The target is a GroES chaperonin family protein from an uncultured Caudovirales phage.

Target sequence: MSMTENAVLDPLTDDIEWFFPEVSAGMEPFGSRILVQIRGVKEKLSPFLYVPEKTQEIQRDNTQVAKVIAVGPLAYKSRDTMTDWPEGAWCKPGDYVWLPKYGGDRFEVNLKKPLHHAKYGKVEKVQFAIFDDLNILTRVPDPLVMPFFLGA

Starting minibinder: SMTIKLKFDAENFSLDEDEALEEIEDALREYLREEEGLIIDFSDDAKLQYNDEDYIAFEARAELSNGDRVEVYSLVEKEERKLYVVIEEEN

The two are predicted to dock like this:
Amino acid sequence: MSMTENAVLDPLTDDIEWFFPEVSAGMEPFGSRILVQIRGVKEKLSPFLYVPEKTQEIQRDNTQVAKVIAVGPLAYKSRDTMTDWPEGAWCKPGDYVWLPKYGGDRFEVNLKKPLHHAKYGKVEKVQFAIFDDLNILTRVPDPLVMPFFLGA
Amino acid sequence: SMTIKLKFDAENFSLDEDEALEEIEDALREYLREEEGLIIDFSDDAKLQYNDEDYIAFEARAELSNGDRVEVYSLVEKEERKLYVVIEEEN
């Protein structure tokens, strides 16, 4: 019996758990950096929304949503005084956030066991990224709802 | 947009890909007729997404008798013999 195993997800109802599997990144961010877990991506898109030149934009839009895993010890603080900014931290572990279209240092971690969802399919790995605190754009209340605009 | 999520007992399903797909389609035809009053017409383009040691997964397109075009996602759990289905309107 394994003492550390992947969470078992309900193939019909555990949507969040498929997009953000529980897995350790194996690292902590330094300074003002933020460690995030990038939202998983469903491989297939609807044929009615498919536009060849738009496929890459759809993939990037889906990867701009992330879950905050860890916040560096200097994030959202003045380095001169070590005091919090007037508005405080923009995010905390567990928050979902919107990332810039480009940037960040990304890496992948394999799951010990694949996760399966009837609609979204199989996921075998997750992607993490490291961004500067100022590059986190906004909090996302529902990480499974992303605006997508054809022709934008 | 309409989404239907279904769970069936698949104790007697074959784990052969072609036979499993036919059994899935039969189960869905029966369910939709009996519980929703709908006839489902599957297109002939069903795709095996994967077949690993624990699961078989299919994706298919279909049209309902009310005119809706839908995608049908099916997942057979081999050990527990359960069938999971998501039916959802195409955009």

The structures and binding effects described here may be plausible, but all are computed and none is measured.

What happens when the binder's leucine 75 becomes asparagine? The change is predicted to be strongly deleterious. In the starting design, our reference, Leu75 sits on strand 5 against the target's Pro11, His116 and Ala118, whereas the mutant cannot be placed on the target with confidence. Asparagine is similar in size but polar, and its amide probably suits this largely nonpolar patch poorly.

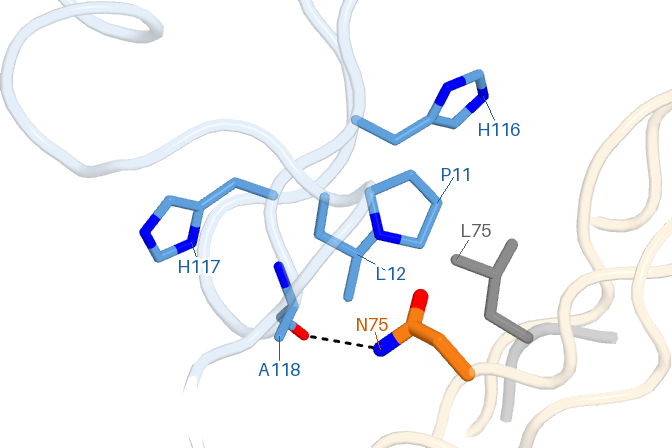
Leucine 75 to asparagine near the target's Pro11, His116 and Ala118, with the old side chain gray, the new one orange and target residues blue. Dashes in these pictures mark polar contacts in a single prediction; a bond that most other predictions lack is treated as absent in the text.

How does leucine 75 to phenylalanine fare, together with tyrosine 55 to phenylalanine? This pair is also predicted to be highly deleterious. The binder's Tyr55, on strand 4, normally shares the target's His116 with Leu75, but the mutant has no reliable bound arrangement. A rigid ring at 75 may fit badly, or the hydroxyl at 55 may be missed. The pair cannot tell us which.

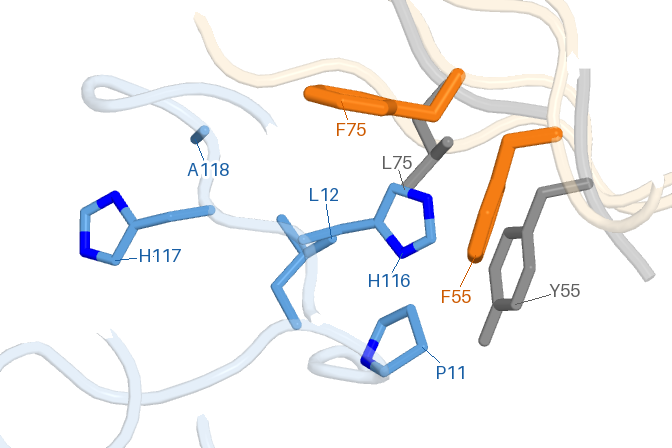
Leucine 75 and tyrosine 55 to phenylalanine, with the target's Pro11, His116 and Ala118.

What about glutamate 59 to glutamine with tyrosine 73 to leucine? A large deleterious effect is predicted. In the reference, Glu59 on strand 4 has no lasting contact with the target, while Tyr73 on strand 5 lies against the target's Lys119. The mutant's placement is uncertain. Losing the ring is a plausible cause, though the charge removed at 59 could also matter.

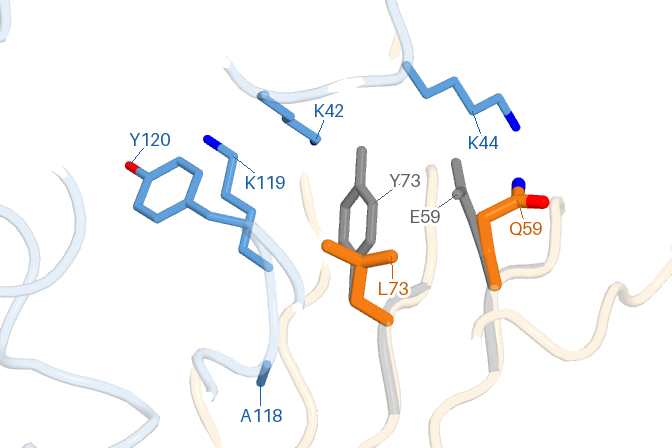
Glutamate 59 to glutamine and tyrosine 73 to leucine, overlaid on the reference pose by the target's Lys44 and Lys119.

What comes of glutamine 49 to glutamate plus valine 85 to isoleucine? Together they are predicted to be deleterious. Position 49, on strand 3, has no steady contact in either form, and on strand 6 a faint touch on the target's Leu12 disappears with Ile85.

Other contacts shift too. The binder's Lys5 trades its backbone hydrogen bond from the target's Leu12 to Pro11, packs against that proline and pairs with the target's Asp15. Meanwhile, the binder's Leu75 lets go of Pro11, and its Tyr84 lets go of Leu12. The lost nonpolar packing may outweigh the gains.

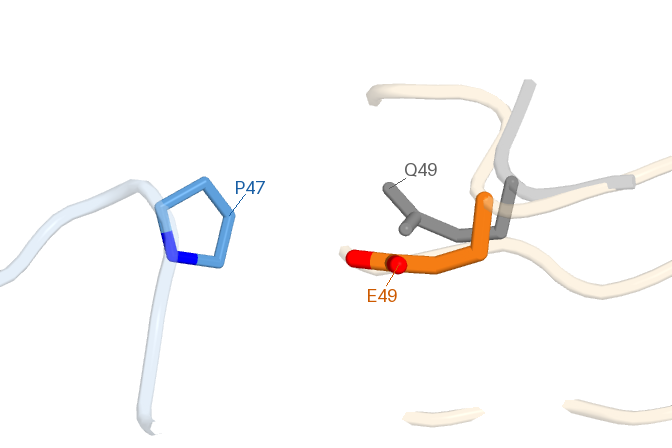
Glutamine 49 to glutamate, with the target's Pro47.

What does tyrosine 73 to arginine do by itself? The prediction is strongly deleterious. Tyrosine offers a flat face to the hydrocarbon stem of the target's Lys119, and with arginine no dependable complex emerges. The change removes the ring and brings a positive charge near the lysine, either of which could be costly.

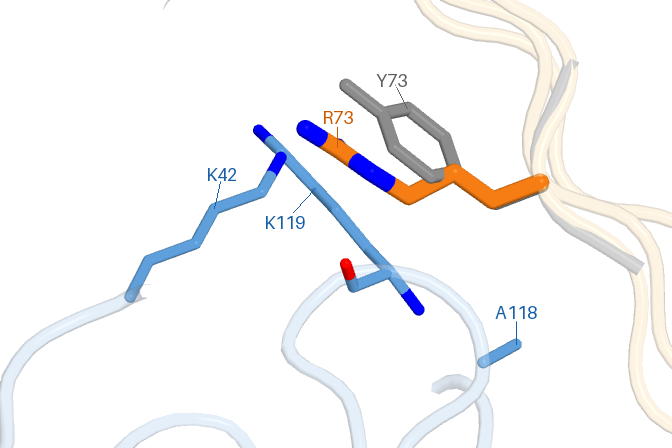
Tyrosine 73 to arginine, overlaid on the reference pose by the target's Ala118 and Lys119.

And aspartate 52 to threonine, combined with tyrosine 55 to asparagine? This mutant is predicted to be very deleterious. The binder's Asp52 reaches from a loop to form a salt bridge with the target's Lys122, and Tyr55 rests on the target's His116. Threonine lacks the charge and asparagine the ring, so either loss might explain why the mutant finds no convincing position.

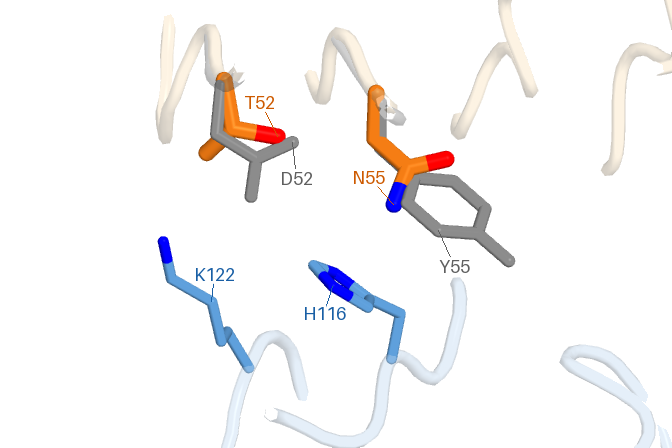
Aspartate 52 to threonine and tyrosine 55 to asparagine, overlaid on the reference pose by the target's His116 and Lys122.

What is the effect of tyrosine 73 to tryptophan with tyrosine 84 to methionine? Again it is predicted to be strongly deleterious. Besides Tyr73's contact with the target's Lys119, this alters Tyr84 on strand 6, which covers the target's Pro11 and Leu12. The binding mode becomes unclear. Tryptophan could be too bulky, or flexible methionine a poor substitute for a ring stacked on proline.

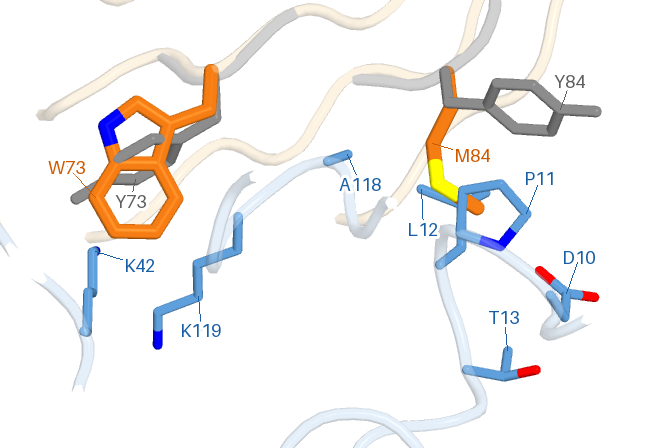
Tyrosine 73 to tryptophan and tyrosine 84 to methionine, overlaid on the reference pose by the target's Pro11, Leu12 and Lys119.

How about leucine 6 to alanine? This change is predicted to be neutral, and the reference stays. The binder's residue 6, on strand 1, only grazes the target's Leu12 with either side chain, so the extra bulk of leucine seems to add little to the interface.

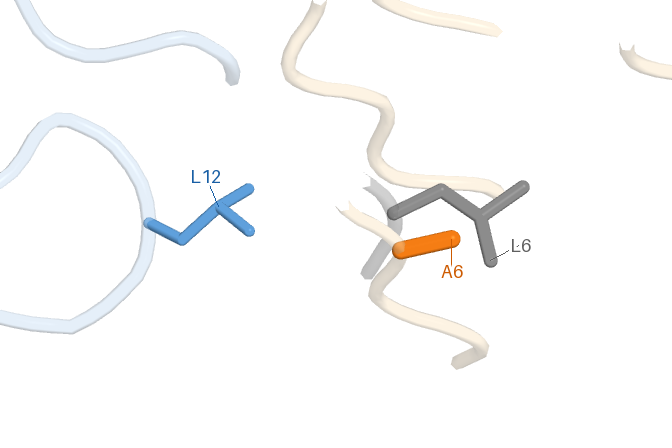
Leucine 6 to alanine, with the target's Leu12.

Where does tyrosine 73 to asparagine lead? It is predicted to be severely deleterious. The packing on the target's Lys119 gives way to a complex that cannot be modelled with confidence. Since uncharged asparagine shares arginine's outcome, charge repulsion is unlikely to be the whole story. The tyrosine's shape and packing surface probably matter.

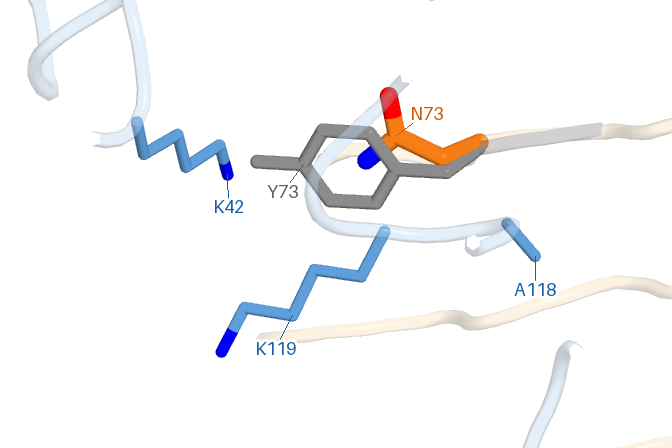
Tyrosine 73 to asparagine, overlaid on the reference pose by the target's Ala118 and Lys119.

What happens with alanine 46 to proline and valine 86 to isoleucine? The pair is predicted to be beneficial, and the mutant becomes the reference. On strand 6, Val86 only brushes the target's Leu12 and Ala118, whereas Ile86, one carbon larger, packs against both. Position 46 lies in a loop and has no steady target contact before or after. Fuller nonpolar packing is an attractive explanation, but proline might also help by stiffening the loop, and neither change is tested alone.

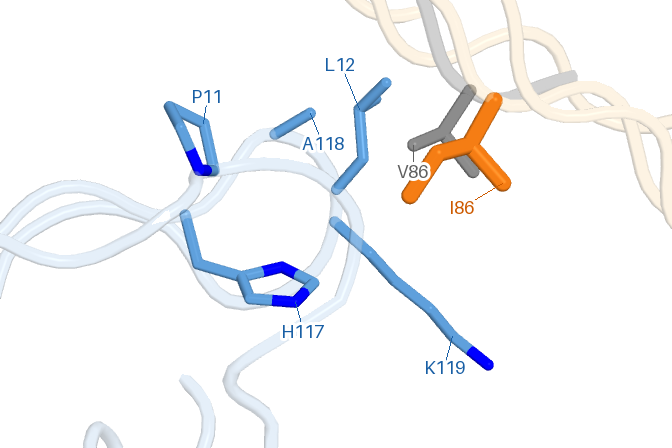
Valine 86 to isoleucine, with the target's Leu12 and Ala118.

What does alanine 60 to methionine bring? Its predicted effect is deleterious. Ala60, on strand 4, has no regular contact with the target, and Met60 just skims the target's Phe48. Salt bridges appear elsewhere, joining the binder's Lys5, Lys7 and Glu59 to the target's Asp14, Asp10 and Lys44, respectively. These gains leave the decline unexplained.

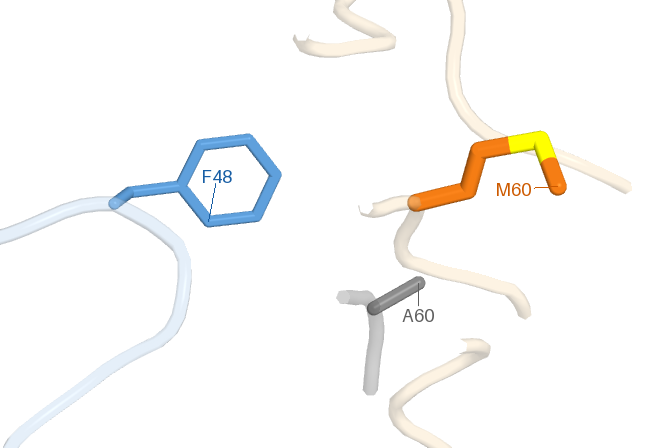
Alanine 60 to methionine, with the target's Phe48.

How does the design respond to lysine 5 to isoleucine? A strongly deleterious result is predicted. From strand 1, Lys5 both packs on the target's Leu12 and hydrogen-bonds to its backbone. With isoleucine, the binder has no well-defined position. A short, branched side chain with no amine probably cannot reproduce lysine's mix of reach, packing and polar contact.

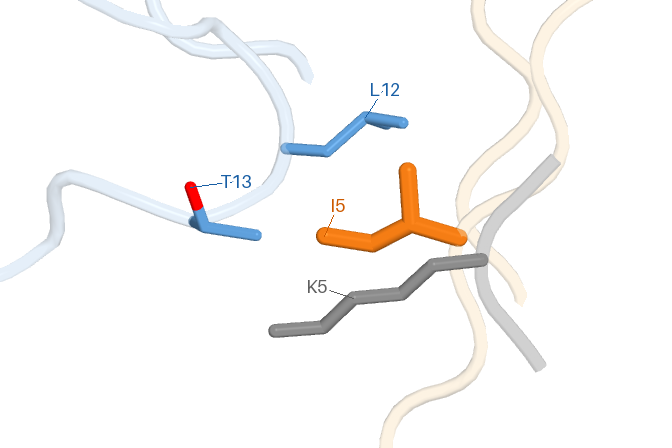
Lysine 5 to isoleucine, overlaid on the reference pose by the target's Leu12 and Thr13.

What about lysine 47 to arginine? It is predicted to be neutral and is not carried forward. In the current reference, Lys47 on strand 3 leans on the target's Pro47 and Phe48. Arginine keeps no steady contact there, which suggests that this packing is dispensable.

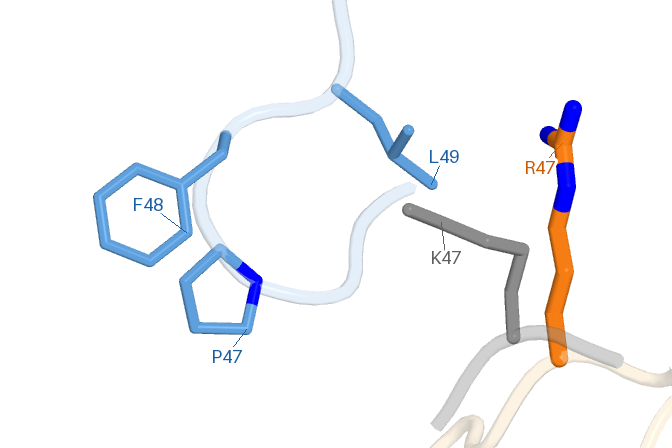
Lysine 47 to arginine, with the target's Pro47 and Phe48.

What follows from alanine 57 to arginine? This change is predicted to be beneficial, and it joins Pro46 and Ile86 in the reference. Ala57, on strand 4, makes no lasting target contact. Arg57 reaches across to hydrogen-bond with the backbone of the target's Ala118 and Lys119 and packs against Gly121. Its guanidinium group is well suited to donating hydrogen bonds to a loop's exposed carbonyls.

The binder's Lys5, Lys7 and Glu59 also gain salt bridges to the target's Asp14, Asp10 and Lys44. Those appeared with Met60 too, so the arginine's own contacts are the likelier source of the benefit.

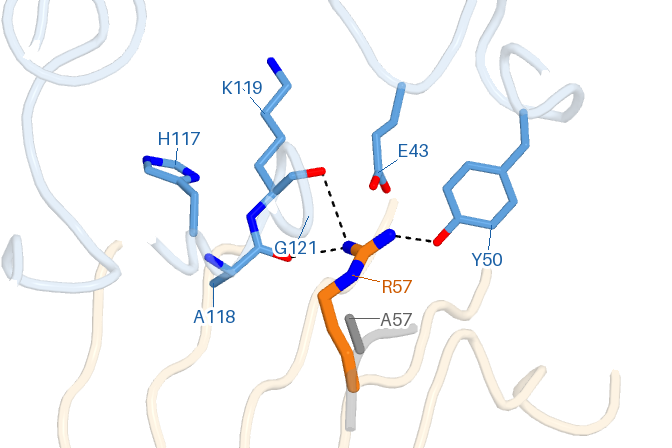
Alanine 57 to arginine, with the target's Ala118, Lys119 and Gly121.

How does glutamate 59 to glutamine fare alone? On this reference it is predicted to be deleterious. Glu59 now packs on the target's Lys44 and forms a salt bridge with it, but uncharged Gln59 lies against the target's Pro47 and Phe48 instead. The binder's Lys47 and Gln49 pick up packing on Pro47, and its Leu75 on His116, while its Lys5 loses the bridge to Asp14. The added packing apparently does not repay the lost charge pairing.

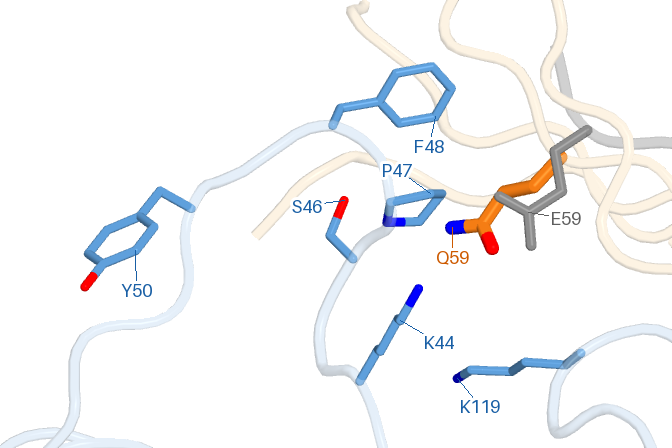
Glutamate 59 to glutamine, with the target's Lys44, Pro47 and Phe48.

What if glutamate 59 goes to tyrosine and tyrosine 84 to glutamate? The combination is predicted to be highly deleterious. It removes the acid facing the target's Lys44 and puts a charge where a ring covered the target's nonpolar Pro11 and Leu12. No trustworthy complex results, and both changes could contribute.

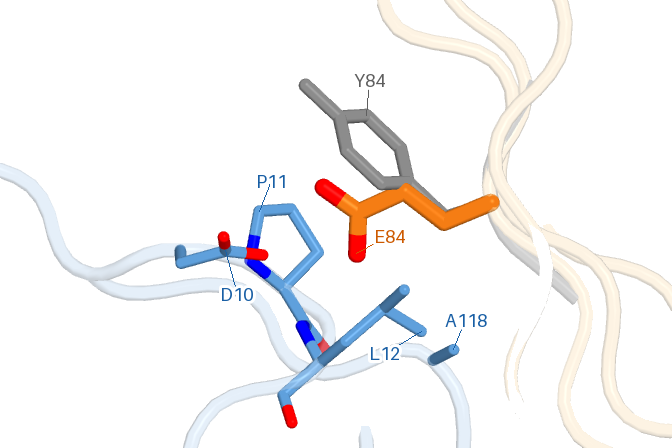
Tyrosine 84 to glutamate, overlaid on the reference pose by the target's Pro11 and Leu12.

And lysine 5 to arginine, paired with tyrosine 73 to glutamine? The predicted outcome is strongly deleterious. In the reference, Lys5 engages the target's Leu12 and Asp14, and Tyr73 covers the target's Ala118 and Lys119. The mutant's placement is unresolved. Given the earlier single changes at 73, losing that tyrosine could be enough, so whether arginine can serve at 5 remains open.

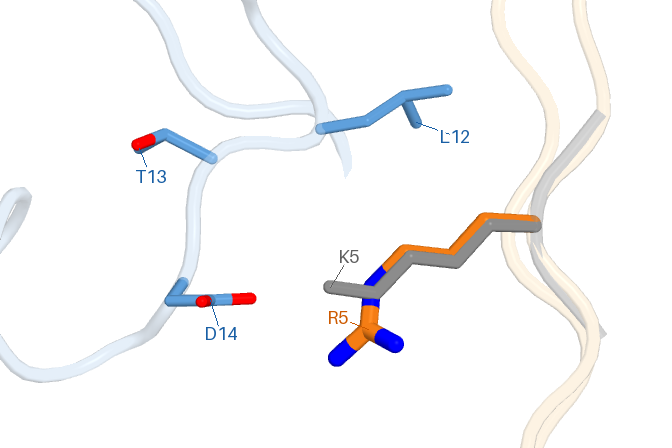
Lysine 5 to arginine, overlaid on the reference pose by the target's Leu12 and Asp14.

The best design overall carries alanine 46 to proline, alanine 57 to arginine and valine 86 to isoleucine. It has a confidently modelled interface and is predicted to bind far better than the starting design.

Final minibinder: SMTIKLKFDAENFSLDEDEALEEIEDALREYLREEEGLIIDFSDDPKLQYNDEDYIRFEARAELSNGDRVEVYSLVEKEERKLYVIIEEEN

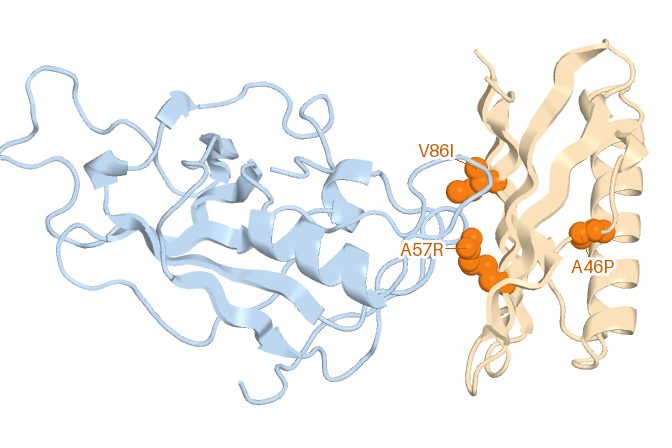
The final complex, with the target pale blue, the binder pale orange and the side chains that differ from the start as orange spheres.

For this target, the predictions favor a binder sheet that lays nonpolar side chains across the loop residues Pro11, Leu12 and Ala118. Leu75, Tyr84 and Ile86 do that job on the binder, while its Tyr73 covers the target's Ala118 and Lys119, and its Tyr50 and Tyr55 meet the target's His116. Long, charged side chains are favored for reaching the target's backbone, with Lys5 at Leu12 and Arg57 at Ala118 and Lys119.

Around these contacts, the modelled charges are complementary. The binder's Lys5 and Lys7 face the target's Asp14 and Asp10, and its Asp52, Glu59 and Glu88 face the target's Lys122, Lys44 and Lys119. Of those acids, only Glu59 is tested alone.

The predictions argue against replacing Tyr73, making position 75 polar, putting isoleucine at 5, neutralizing Glu59 or enlarging Ala60 to methionine. Changes at 52, 55 and 84 call for caution, though they appear only in pairs, while positions 6 and 47 look more forgiving.